# Fitting an antibody to a Bacteroides fragilis immunity protein

How does an antibody cover oily side chains while satisfying the charges beside them? That was the problem posed by an Immunity protein 35 domain-containing protein from Bacteroides fragilis, possibly represented here by a single domain. The site spanned helix, strands and loops, mixing aromatic rings with acidic and basic residues.

The target: METKHLSAKEAMELAVQKREKELSLDVIMESIRERALNGFDYWMTFGVVTEKEEKFLRDNRYRISRFGNGCVQVYWKPKQA

The starting antibody Fv: VH: QVQLQQSGADLVRPGASVKLSCTASGFTFTDYHMHWVKQRPEQGLEWIGRIDPEDGATKYAPKFQDKATLTADTSSNTAYLQLSSLTSEDTAVYYCGRDNPFDSWGQGTTLTVSS VL: DIVMTQSQKLMSTSVGDRVSITCKASQIIRNMLAWYQQKPGQSPKPLIYLASNRHTGVPDRFTGSGSGTDFTLTINNVQSDDLADYFCLQDYQYPLTFGAGTKLELK

Nothing here was measured: every structure and outcome was a prediction. Antibody residues carry VH or VL and are numbered sequentially along each chain. A script chose the edits, and each trial was compared with the baseline, the best design so far.

## 1. VH H33->M / VL Y92->T

This pair was predicted to be very harmful. VH H33, in CDR-H1, had hydrogen-bonded to target D41. VL Y92, in CDR-L3, had packed against and hydrogen-bonded to target E34, with a backbone hydrogen bond to target N38. Methionine lacks histidine's donor and threonine lacks tyrosine's reach, so either might have been responsible. No reliable pose emerged.

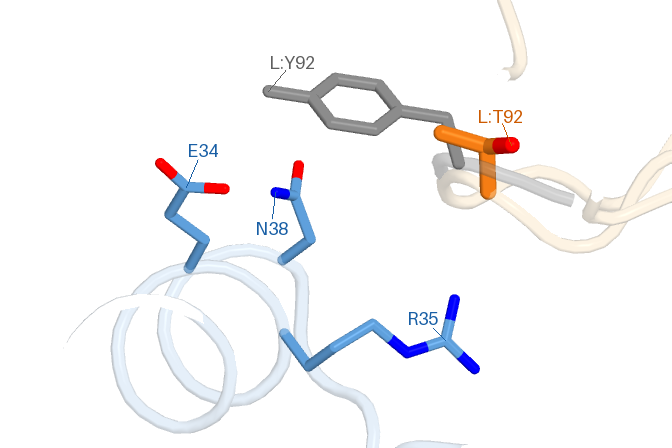
VL Y92->T near target E34, R35 and N38, with the old side chain gray, the new one orange and target residues blue. Here and below, any dashes link polar atoms that lie close in one sampled model; the discussion ignores those that don't recur across predictions.

## 2. VL R30->G / VL Y92->R

The result was a far poorer predicted binder. Both original residues had engaged target E34, with VL R30 supplying a salt bridge from CDR-L1. The new arginine evidently could not make up for losing both partners, although without a dependable pose the blame could not be divided.

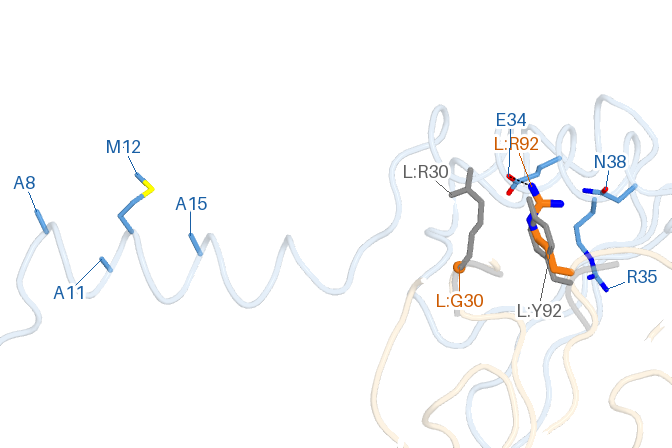
VL R30->G / VL Y92->R with target E34, R35, N38 and M12.

## 3. VH P101->K

Lysine here was predicted to be severely harmful. The CDR-H3 proline had made no lasting target contact, and the variant could not be placed with confidence. Proline restricts the backbone, so its job may have been to shape the loop.

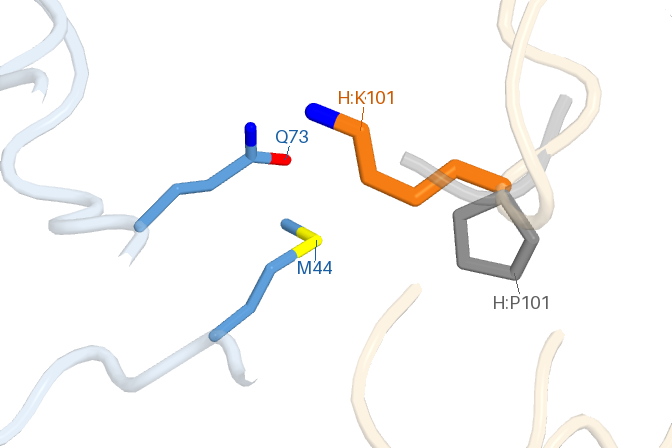
VH P101->K near target M44 and Q73.

## 4. VH R50->T

This edit was predicted to be harmless, but no improvement, and was not kept. The CDR-H2 arginine had only grazed target D41, and threonine made no consistent contact, so that charge pairing seemed dispensable. Elsewhere, gains such as a salt bridge from VH E54 to target R63 came with lost packing between VH N100 and target M44.

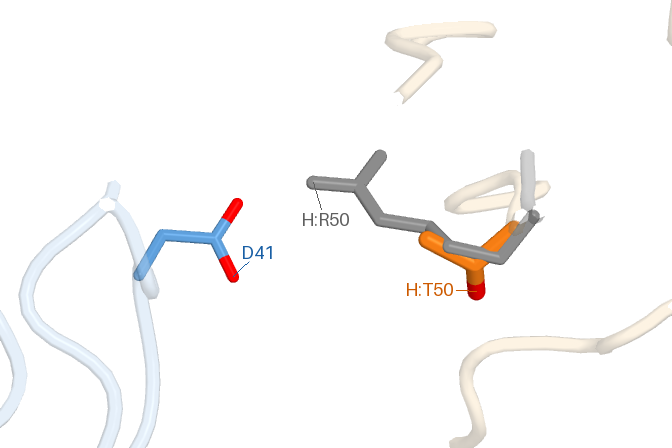
VH R50->T beside target D41.

## 5. VL L96->E

Glutamate made a much poorer predicted binder, with no trustworthy pose. The CDR-L3 leucine had rested against target F40. Burying a carboxylate against a phenyl ring costs hydration without supplying a countercharge, which plausibly explained the drop.

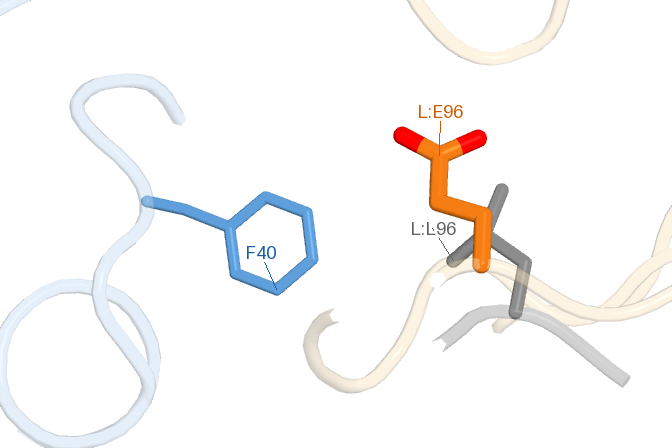
VL L96->E beside target F40.

## 6. VH P101->I

Isoleucine was predicted to be harmful, though less so than lysine. There had been no stable contact to lose, and the new pose was uncertain. Since an uncharged replacement also suffered, charge alone could not explain this position's sensitivity.

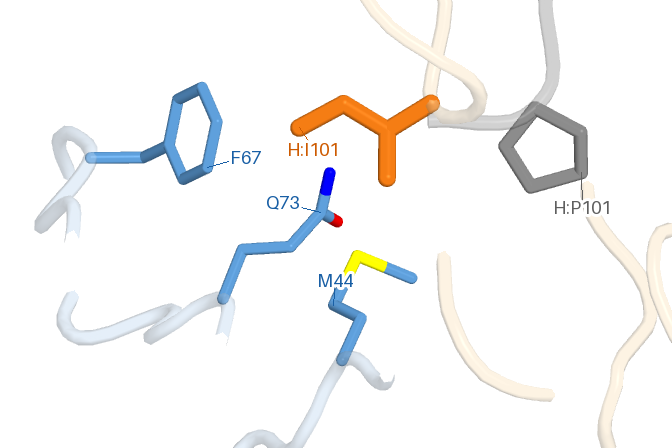
VH P101->I with target M44, F67 and Q73.

## 7. VH T30->V

Exchanging this CDR-H1 hydroxyl for a methyl gave a poorer predicted binder. Threonine had not consistently touched the target, and the valine variant had no convincing placement. The contacts left the result unexplained.

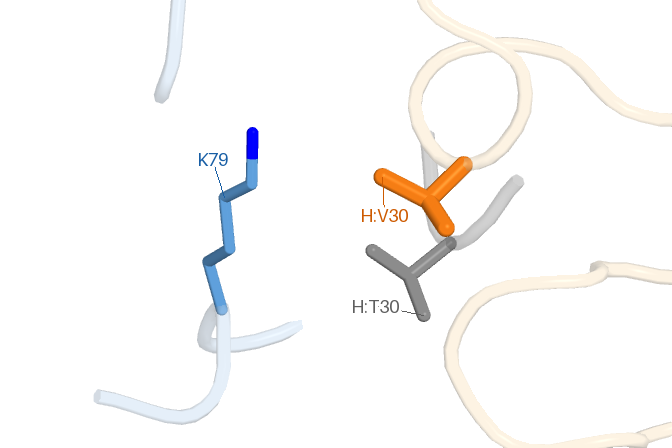
VH T30->V near target K79.

## 8. VL M32->D

This CDR-L1 edit was predicted to be harmful. Methionine had brushed target R35 and W43. Aspartate might have paired with the arginine, but no credible pose supported that. Perhaps a short, charged side chain sat badly near the tryptophan.

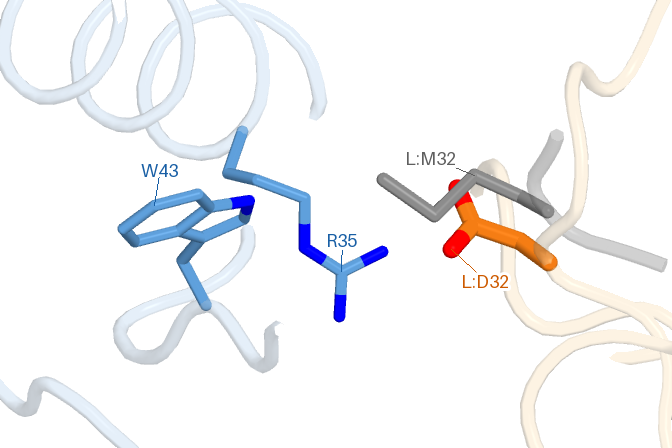
VL M32->D with target R35 and W43.

## 9. VH D99->N / VH P101->Y

Together, these CDR-H3 edits yielded a markedly poorer predicted binder. VH D99 had hydrogen-bonded to target Y42, and an amide is generally a weaker acceptor than a carboxylate. But the sensitive proline was also gone, and the unresolved pose offered no way to separate the effects.

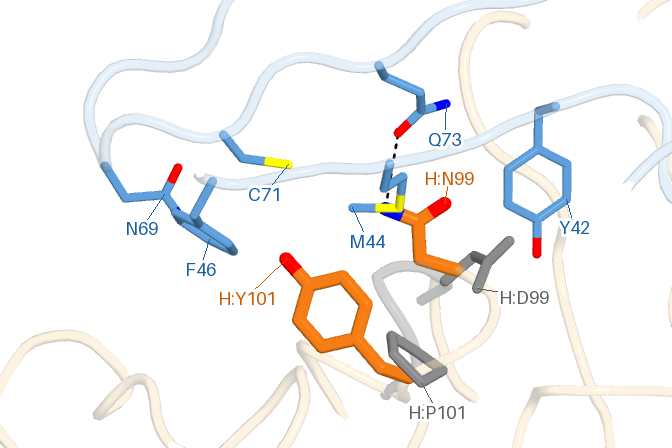
VH D99->N / VH P101->Y with target Y42, M44, F46 and Q73.

## 10. VH P101->R

Arginine was also predicted to be harmful, and left the pose in doubt. Every design lacking this proline had fared worse, whether the replacement was basic, aliphatic or aromatic. With no regular contact at stake, lost backbone constraint was the simplest inference.

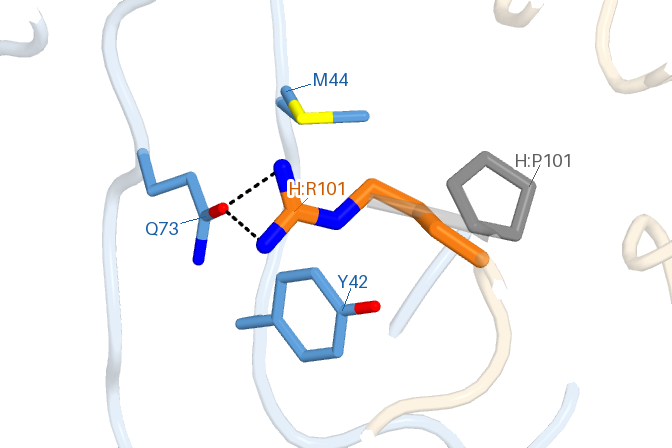
VH P101->R near target Y42, M44 and Q73.

## 11. VL R30->N

The asparagine variant was a poorer predicted binder, without a secure pose. Short and neutral, asparagine could not reproduce arginine's salt bridge to target E34. This edit isolated the position and suggested that the bridge mattered, consistent with the earlier glycine-containing pair.

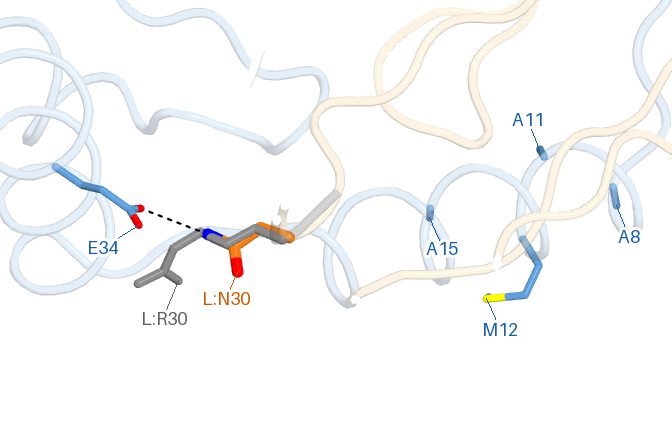
VL R30->N with target E34 and M12.

## 12. VL Y94->W

Enlarging this CDR-L3 ring was predicted to be harmful. Tyrosine had lain against target G39 and F40. Tryptophan may have been too bulky, or the hydroxyl may have mattered; the model was too uncertain to decide.

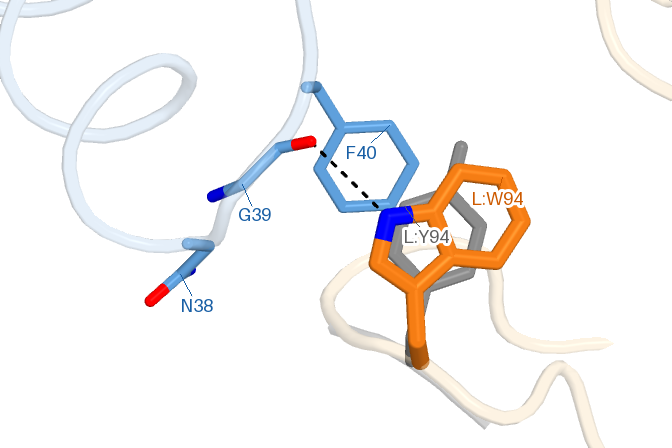
VL Y94->W beside target N38, G39 and F40.

## 13. VH F29->D

This edit was predicted to be helpful and became the baseline. The CDR-H1 phenylalanine had no persistent target contact, and aspartate only skimmed target K79. However, VH D31 gained a salt bridge to target R63 and packing on target Y75, while VH D52 gained packing on target K77. VL Q93 lost its packing on target N38. The benefit was probably indirect, since this phenylalanine normally points inward and replacing it could reposition the loop.

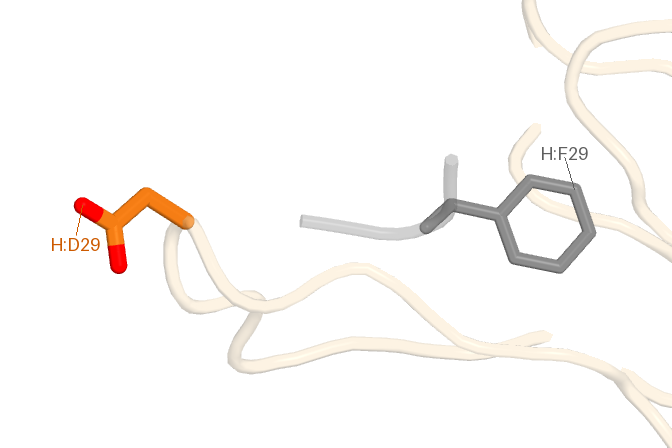
VH F29->D, with the old binder laid onto the new pose and no target residue close enough to draw.

## 14. VH D31->P / VH N100->P

The pair made a better predicted binder and was carried forward. VH P31 gave up the salt bridge to target R63 but packed against R63 and Y75, with a backbone hydrogen bond to the latter. VH P100 kept asparagine's packing on target M44 and added Q73. Meanwhile, VH D52 lost its packing on target K77, and VL Y49 lost a hydrogen bond to target N69. Compact, rigid rings may have suited these strands, but neither edit could be credited alone.

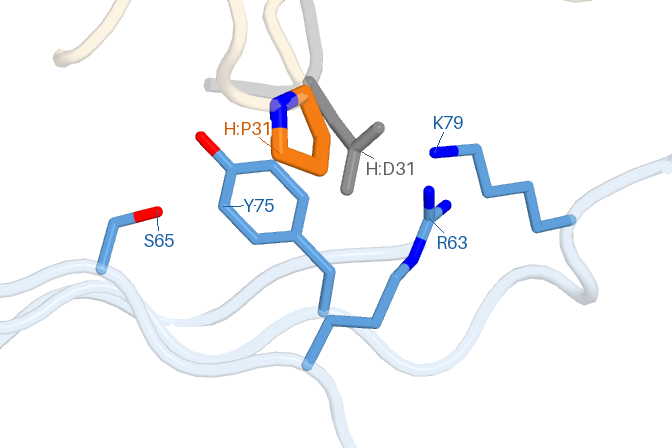
VH D31->P with target R63, S65, Y75 and K79.

## 15. VH F102->P

Proline at this CDR-H3 position was predicted to be helpful, and joined the baseline. Neither the old residue nor the new one held a target contact. Yet neighbouring VH P101 now packed on target F67, and framework residue VL Y49 regained its hydrogen bond to target N69. The consecutive prolines may have held the loop in a better shape.

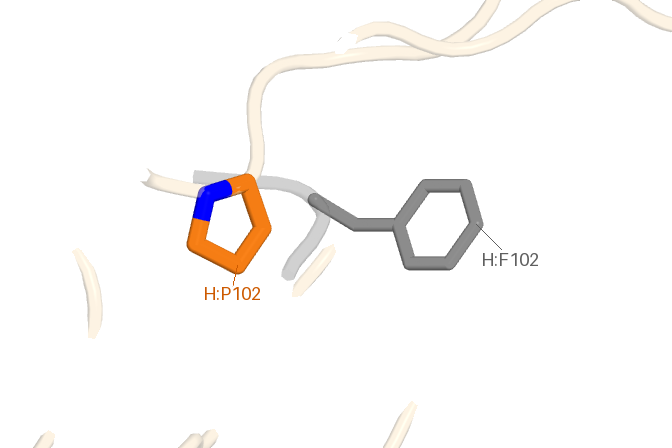
VH F102->P, with no target residue near enough to show.

## 16. VH P31->E / VH Y32->P

These CDR-H1 edits were predicted to be strongly harmful. VH P31 had packed on target R63 and Y75, whereas glutamate made only glancing contact with R63 and K79. Neither residue at VH position 32 engaged the target steadily. Also lost were VH H33's packing on target Y42, VH D55's on target K77, and VH E54's salt bridge to target R63. The spread of losses suggested a displaced loop, which either edit could have caused.

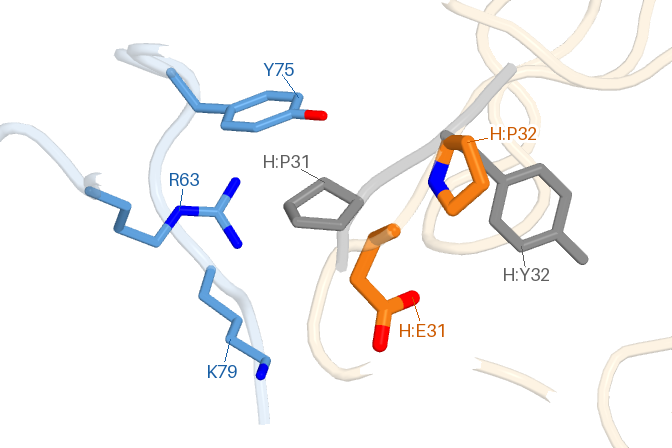
VH P31->E / VH Y32->P with target R63, Y75 and K79.

## What the predictions favored

The best design came from trial 15 and carried VH F29->D / VH D31->P / VH N100->P / VH F102->P. It was a far better predicted binder than the start, with a moderately confident interface.

Its sequence: VH: QVQLQQSGADLVRPGASVKLSCTASGFTDTPYHMHWVKQRPEQGLEWIGRIDPEDGATKYAPKFQDKATLTADTSSNTAYLQLSSLTSEDTAVYYCGRDPPPDSWGQGTTLTVSS VL: DIVMTQSQKLMSTSVGDRVSITCKASQIIRNMLAWYQQKPGQSPKPLIYLASNRHTGVPDRFTGSGSGTDFTLTINNVQSDDLADYFCLQDYQYPLTFGAGTKLELK

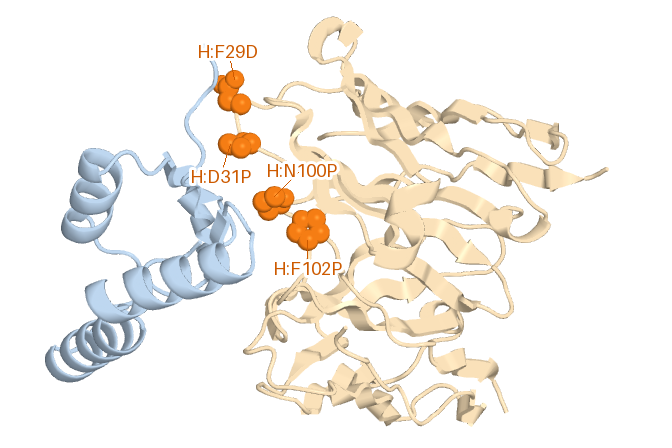
The whole final complex, target pale blue and binder pale orange, with side chains changed from the start as orange spheres.

Against the target's strands, the predictions favored compact, rigid residues: VH P31 on R63 and Y75, VH P100 on Y42, M44 and Q73, and VH P101 on F67. Aspartate at VH 29 and proline at VH 102 seemed to help indirectly.

The retained polar contacts paired VL R30 and VL Y92 with target E34, VH H33 with target D41, and VH D99 with target Y42. Acidic VH D52, E54 and D55 met target K77 and R63. Nonpolar or aromatic side chains covered the exposed rings, with VL Y94 and L96 on target F40, and VL Y49 and L50 on target F46, although several of these residues were never varied alone or at all.

The predictions argued against acids at VL 32 or 96, tryptophan at VL 94, valine at VH 30, and giving up VL R30 or VH P101. Overall, they favored keeping the charge partners and nonpolar cover while adjusting the loops that presented them.